# Mutating a minibinder against a PilT N-terminal domain

An exposed methionine, flanked by leucines and charged side chains, marks the binding site on the target, the PilT N-terminal protein from Hyphomicrobiales. The binder is a helical miniprotein of 64 residues. All structures and binding effects here come from computer prediction, and none is measured.

Target sequence: MTLYLLDENVLRELKHGGHKNVHQWIATVDDTDLRLSVATLFEKRRGAEALMKREPERAQRILDGIEMLEKSFSDRIIPIDGPVVAEWTRLLGSKNKDRWDVALAATARVHRLVVVTRNVSDFTGRGVRILNPFKSPPEVLDI

Starting binder: MSEEEKVKKEEEEFKEEFEEVKERFGEEEAEKLKEDLKEAEVYSKGLLRLYIAYSVISEEEEEE

Folding the sequences together gives this model.
Amino acid sequence: MTLYLLDENVLRELKHGGHKNVHQWIATVDDTDLRLSVATLFEKRRGAEALMKREPERAQRILDGIEMLEKSFSDRIIPIDGPVVAEWTRLLGSKNKDRWDVALAATARVHRLVVVTRNVSDFTGRGVRILNPFKSPPEVLDI
Amino acid sequence: MSEEEKVKKEEEEFKEEFEEVKERFGEEEAEKLKEDLKEAEVYSKGLLRLYIAYSVISEEEEEE
Repeated sequence: MTLYLLDENVLRELKHGGHKNVHQWIATVDDTDLRLSVATLFEKRRGAEALMKREPERAQRILDGIEMLEKSFSDRIIPIDGPVVAEWTRLLGSKNKDRWDVALAATARVHRLVVVTRNVSDFTGRGVRILNPFKSPPEVLDI
Repeated sequence: MSEEEKVKKEEEEFKEEFEEVKERFGEEEAEKLKEDLKEAEVYSKGLLRLYIAYSVISEEEEEE
């Protein structure tokens, strides 16, 4: 059984007119094998809150979408907890910059997930399996 | 089962999801979802809900 951690650039294609190869790939996957990072929800909530004063109706529709996601996937949204933080700091090494791709890699290592992303180069050399669903057939890389 | 019968069965199977989209996000969004499903194989209910959530989030984040 393979479990998949979806990067934001894959999730953004889940819309009308999104990338055809991404739609084809995700249709082959059981949704119970999908995982999301809580960091993705944080960024979406942050965007909606920043919009709330200027365009409250749009901001509320985004928050309603986030609520639907949380209800549907509550058991498949992976937190950034102590084990993930420890691995995240280890992978950062001597770099002084926080990066979401490093946090995703840490999550995938702790939970033994395949990272699903368009940006393969952000994850190579970090000890994770990678799948790029923008390719047909999907590109699968080990390491 | 004919292709027509398969499509009709899927629409009935996901009727609750379509009605939720219509109620929360409007009839236009529900019709977009129906069009997208015509081109895809059968989605699970969970995958459909992921799709709906992210479709709404992504569409509203774009500025016109």

Each trial mutates the parent, meaning the best binder so far.

## Trial 1: S58->N

S58, in binder helix 4, only grazes target R12 and K15. The mutation is predicted to be neutral, and the parent stays. N58 hydrogen-bonds to the backbone of target L11, R12 and L14, but binder Y51 and Y54 each lose a hydrogen bond, which may cancel the benefit.

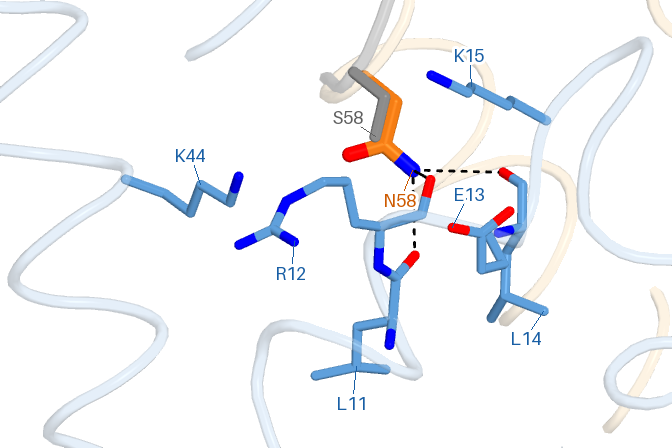
S58->N beside target L11, R12, L14 and K15, with the old side chain gray, the new one orange and target residues blue. Dashes in these pictures mark polar contacts in a single prediction; the description keeps to bonds found in a majority of the models.

## Trial 2: S44->A and L47->F

Loop residue S44 hydrogen-bonds to target D31, while L47 in helix 4 rests against target I26. The predicted effect is negative, and the pair is dropped. No reliable pose emerges. Losing the hydroxyl or crowding the site with a ring could be responsible.

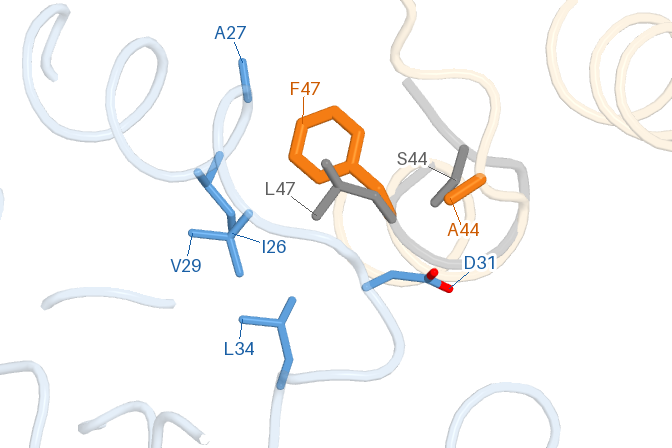
S44->A and L47->F near target I26, A27 and D31.

## Trial 3: R24->D and A53->P

R24 in helix 2 forms salt bridges with target D64 and E67, and A53 in helix 4 contacts target M68 and L69. The pair is predicted to be deleterious and is discarded. Its placement is uncertain, but aspartate may repel the target's acids and proline may distort the helix.

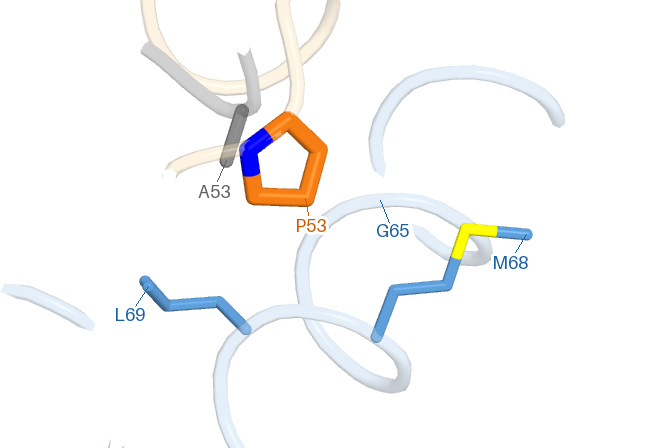
A53->P beside target G65, M68 and L69.

## Trial 4: L50->F and E61->Y

In helix 4, L50 nestles against target L11, L14 and F73, while E61 pairs with target R12 and K44. A predicted loss leaves the parent unchanged. The complex is not modelled confidently, though phenylalanine may overfill the hydrophobic patch and tyrosine cannot replace the salt bridges.

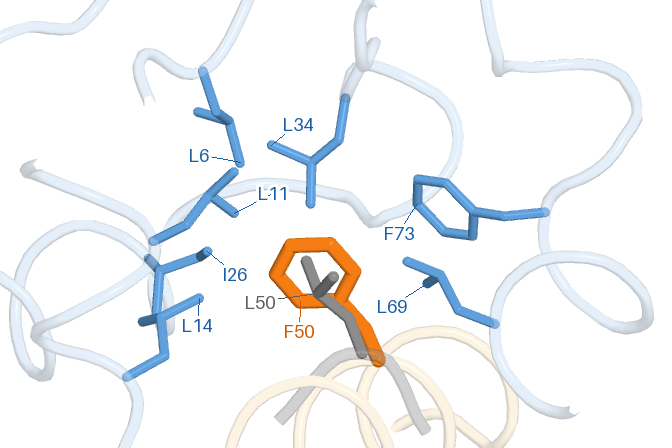
L50->F among target L11, L14, L69 and F73.

## Trial 5: A40->M

A40 lies in a binder loop and has no steady target contact. The predicted effect is positive, and this variant becomes the parent. M40 brushes target H23. Elsewhere, binder E29 gains a salt bridge to target R61, while binder R24 loses one to target D64. The longer side chain may extend the interface, although so light a contact explains little.

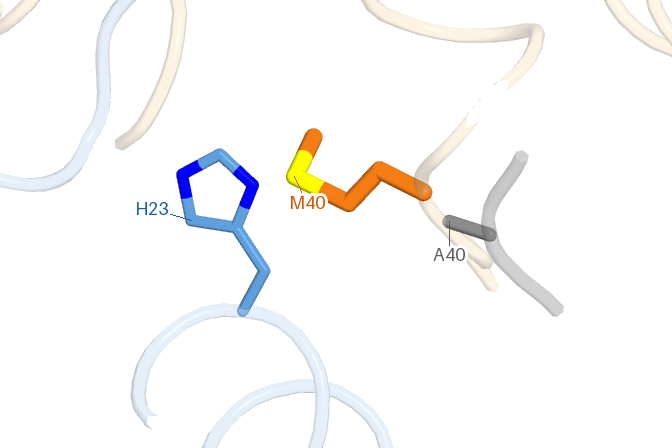
A40->M beside target H23.

## Trial 6: E16->K

E16 in helix 2 makes no lasting contact with the target. The predicted loss is large, so glutamate stays. The variant has no dependable pose, and direct contacts do not explain the result. Reversing the charge might disturb the binder's own fold.

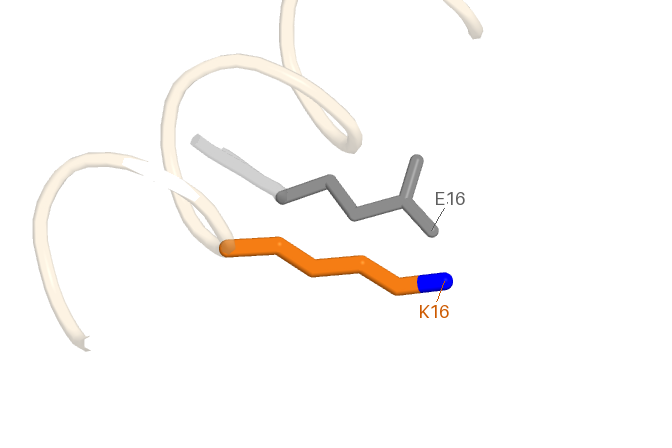
E16->K laid onto the parent's pose, with no target residue close enough to draw.

## Trial 7: Y51->E and E60->V

In helix 4, Y51 lies against target L14 and K15 and hydrogen-bonds to the backbone of target K15 and H16. E60 forms salt bridges with target R58 and R61. The pair is predicted to be strongly deleterious and is rejected. No trustworthy pose results, plausibly because an aromatic anchor and a complementary charge disappear together.

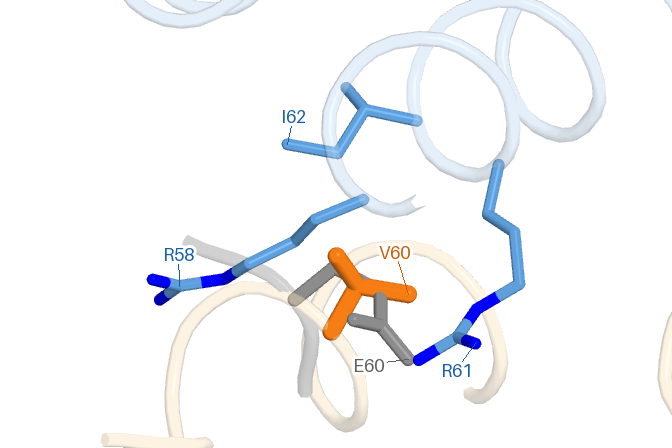
E60->V near target R58, R61 and I62.

## Trial 8: E60->Y and E61->I

These helix 4 glutamates face basic residues: E60 pairs with target R58 and R61, and E61 with target R12 and K44. The predicted effect is negative, and both glutamates stay. Y60 reaches target G47, L51 and I62, while I61 leans on target K44. These contacts apparently cannot make up for the lost charge pairing.

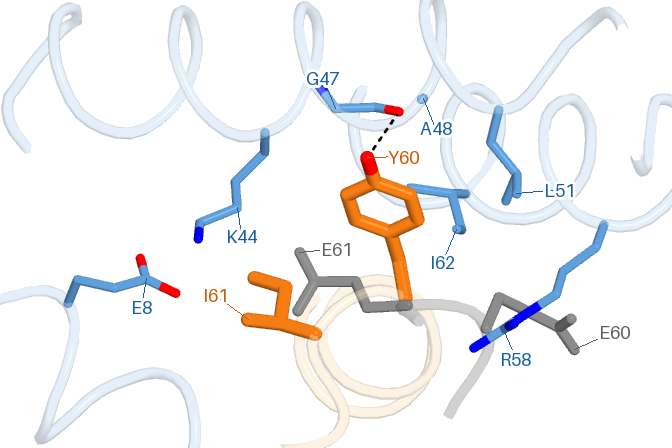
E60->Y and E61->I among target K44, G47, L51 and I62.

## Trial 9: R24->M and F25->M

In helix 2, R24 pairs with target E67, and F25 covers target D64, G65 and M68. The outcome is a predicted loss, and neither mutation is kept. M24 touches target M68, but M25 finds no steady partner. Flexible methionines seem a poor exchange for a salt bridge and a broad ring.

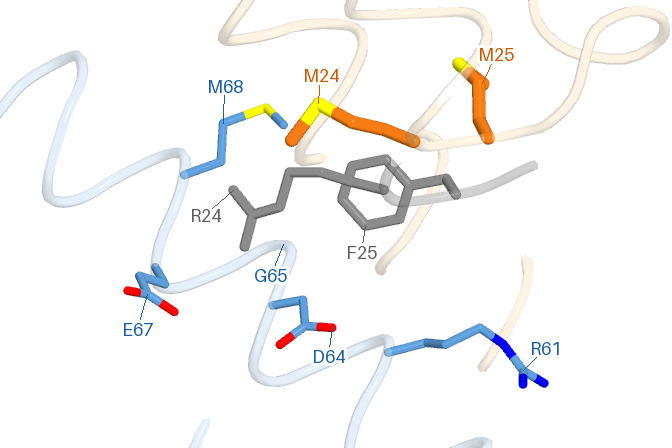
R24->M and F25->M near target D64, E67 and M68.

## Trial 10: D36->N, Y54->F and S58->T

D36 in helix 3 hydrogen-bonds to target H16. In helix 4, Y54 bonds to target E8 and contacts target L11 and L69, while S58 skims target R12 and K15. The set is predicted to be neutral, so the parent stands. N36 adds a bond to the backbone of target H16, T58 sits more snugly, and F54 keeps both leucine contacts but loses the hydrogen bond. These changes may balance out.

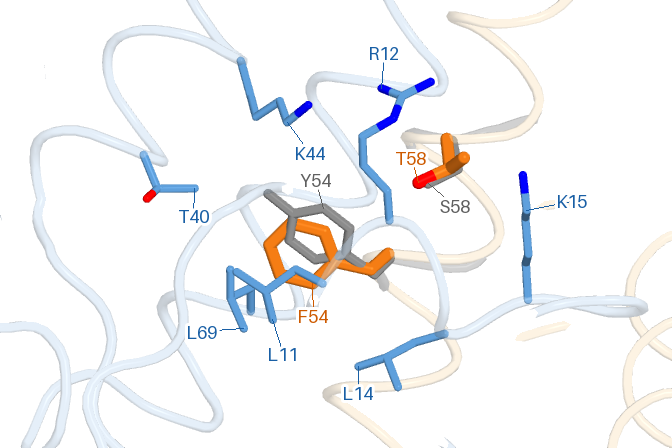
Y54->F and S58->T near target L11, R12, K15 and L69.

## Trial 11: E20->Q and E60->N

E20 in helix 2 rests on target M68, and E60 bridges target R58 and R61. Replacing both acids is predicted to be deleterious, and the parent is retained. Q20 loses its contact, while N60 hydrogen-bonds to the arginines without forming salt bridges. This suggests that charge matters at position 60, although neither mutation is tested alone.

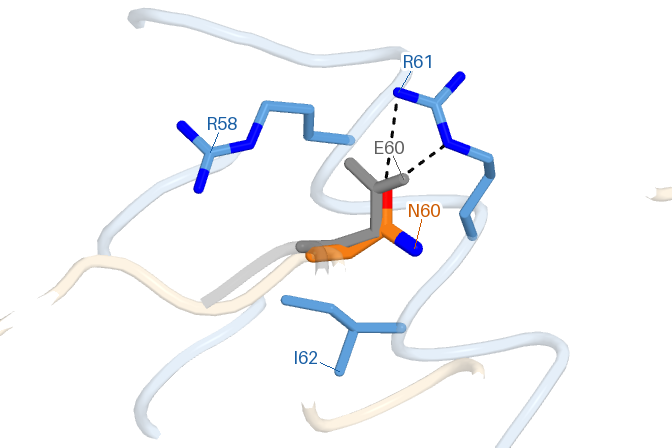
E60->N beside target R58, R61 and I62.

## Trial 12: Y54->H and V56->I

Y54 contacts target E8, L11 and L69, while V56, also in helix 4, just reaches target R61. The predicted effect is strongly negative, and the pair is dropped. With no reliable pose, the cause is uncertain. Histidine may be too polar for the leucines, or isoleucine may crowd its neighbours.

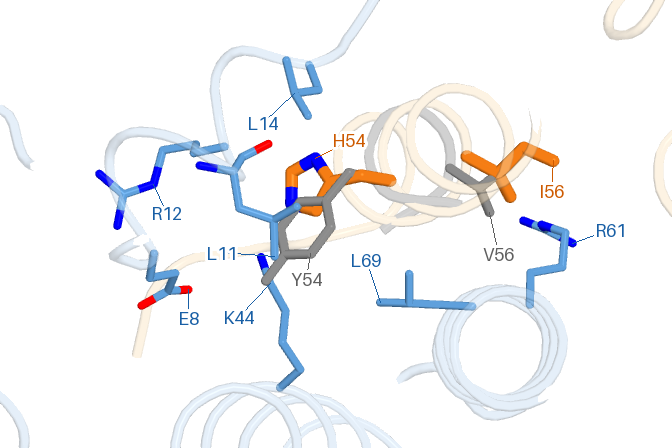
Y54->H and V56->I near target E8, L11, R61 and L69.

## Trial 13: Y54->M and S58->N

Y54 spans target E8, L11 and L69, and one helical turn away S58 lightly meets target R12 and K15. The pair brings a predicted gain and becomes the parent. M54 settles against target L11 and L14, and N58 again bonds to the backbone of target L11, R12 and L14. Since S58->N alone is neutral in trial 1, methionine may either fit better itself or let asparagine contribute.

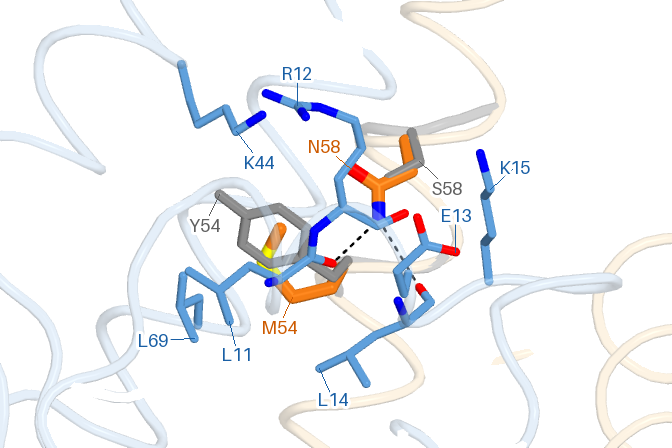
Y54->M and S58->N beside target L11, R12, L14 and K15.

## Trial 14: D36->N and E41->I

D36 hydrogen-bonds to target H16, and loop residue E41 grazes target A27. The predicted effect is negative, so neither mutation carries forward. Both new residues keep similar contacts, leaving the result largely unexplained. Binder Y51 does lose its bond to the backbone of target H16, which may contribute.

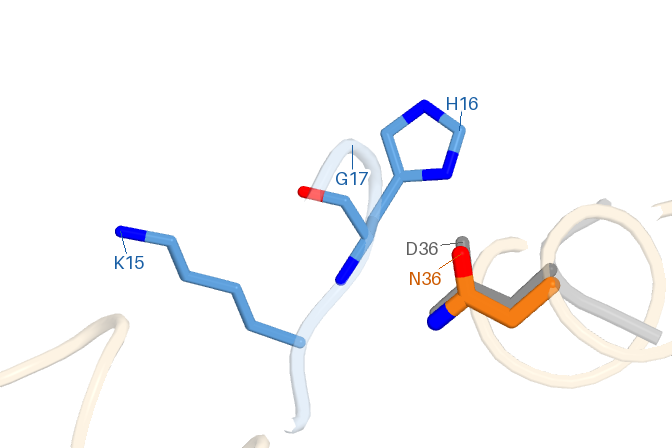
D36->N near target K15, H16 and G17.

## Trial 15: R24->E and E29->N

R24 forms a salt bridge with target E67, while E29 in helix 3 now only brushes target R61. A large predicted loss keeps the parent in place. E24 scarcely reaches target M68, N29 has no steady contact, and binder E20 and F25 lose interactions. Repulsion from target D64 and E67 may loosen helix 2.

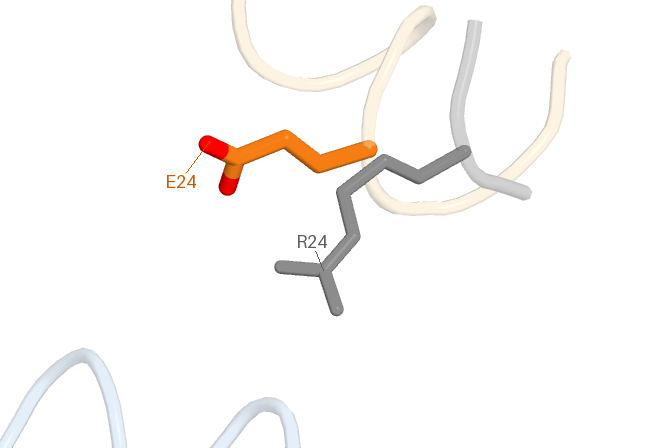
R24->E with the old binder laid onto the new pose and no target residue close enough to draw.

## Trial 16: K32->R, V42->I and E63->K

K32 in helix 3 skims target H16, loop residue V42 has no steady partner, and E63 at the end of helix 4 grazes target R58. The set is predicted to be beneficial and becomes the parent. R32 now lies against target H16 and K63 against target R58, while I42 still lacks a contact. Closer packing at the rim may help, but no single mutation can be credited.

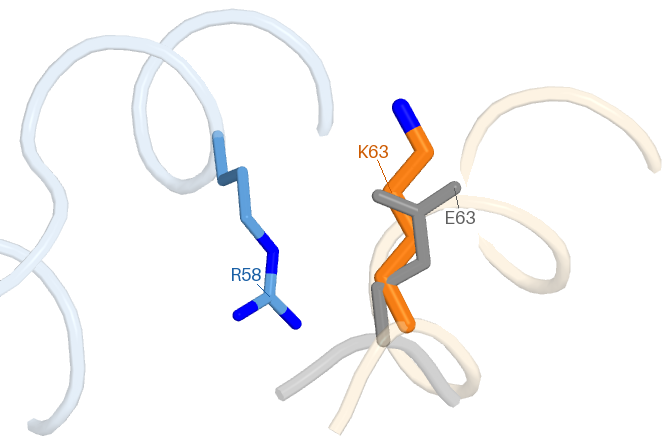
E63->K beside target R58.

## Trial 17: E35->K

E35 in helix 3 makes marginal contact with target H16. The reversal gives a predicted loss and is not kept. K35 has no steady contact, and binder Y43 loses a hydrogen bond to the backbone of target V29. The cause may be indirect, such as repulsion from nearby binder R32.

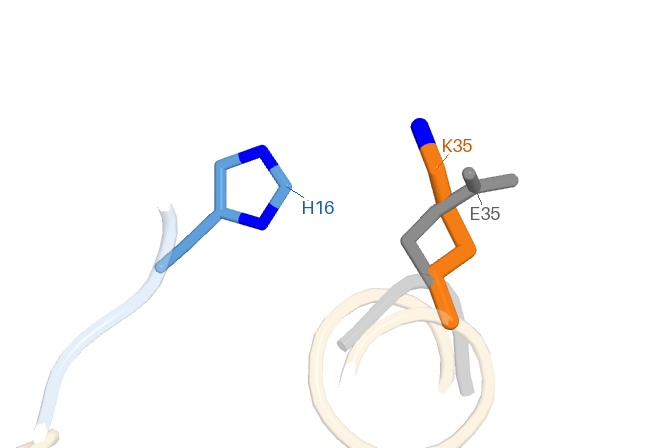
E35->K near target H16.

## The final design and what the target favors

The best design comes from trial 16 and shows a large predicted gain over the start, with a confidently modelled interface. It carries K32->R, A40->M, V42->I, Y54->M, S58->N and E63->K.

Final binder: MSEEEKVKKEEEEFKEEFEEVKERFGEEEAERLKEDLKEMEIYSKGLLRLYIAMSVINEEEEKE

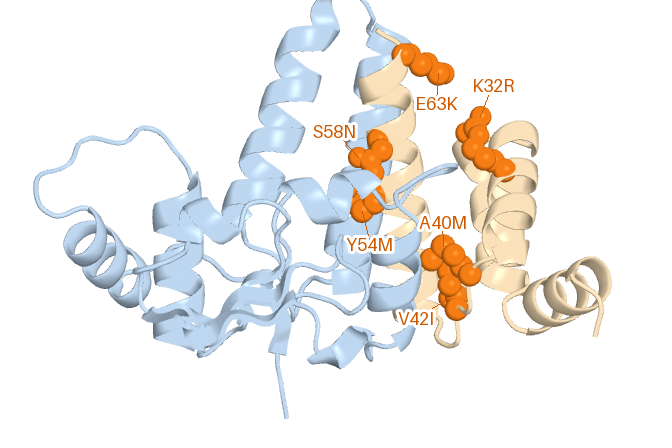
The final complex, with the target pale blue, the binder pale orange and side chains that differ from the start as orange spheres.

The predictions favor a hydrophobic face on binder helix 4, where L47, L50, A53, M54 and I57 cover the target's nonpolar surface. Alongside it, they favor side chains that hydrogen-bond to the target backbone: tyrosine at 51, and asparagine at 58 when paired with methionine at 54. Binder F25 covers target M68, while binder R32, D36 and M40 meet the target's histidines at the rim.

The favored charges are acids at binder positions 60 and 61, facing target R58, R61 and K44, and arginine at 24, facing target E67. The predictions argue against removing those charges, or placing phenylalanine at 50, glutamate at 51, proline at 53 or histidine at 54, although all of this evidence comes from combined mutations. Lysine at binder position 16 or 35 is disfavored on its own, so even residues with little target contact can matter.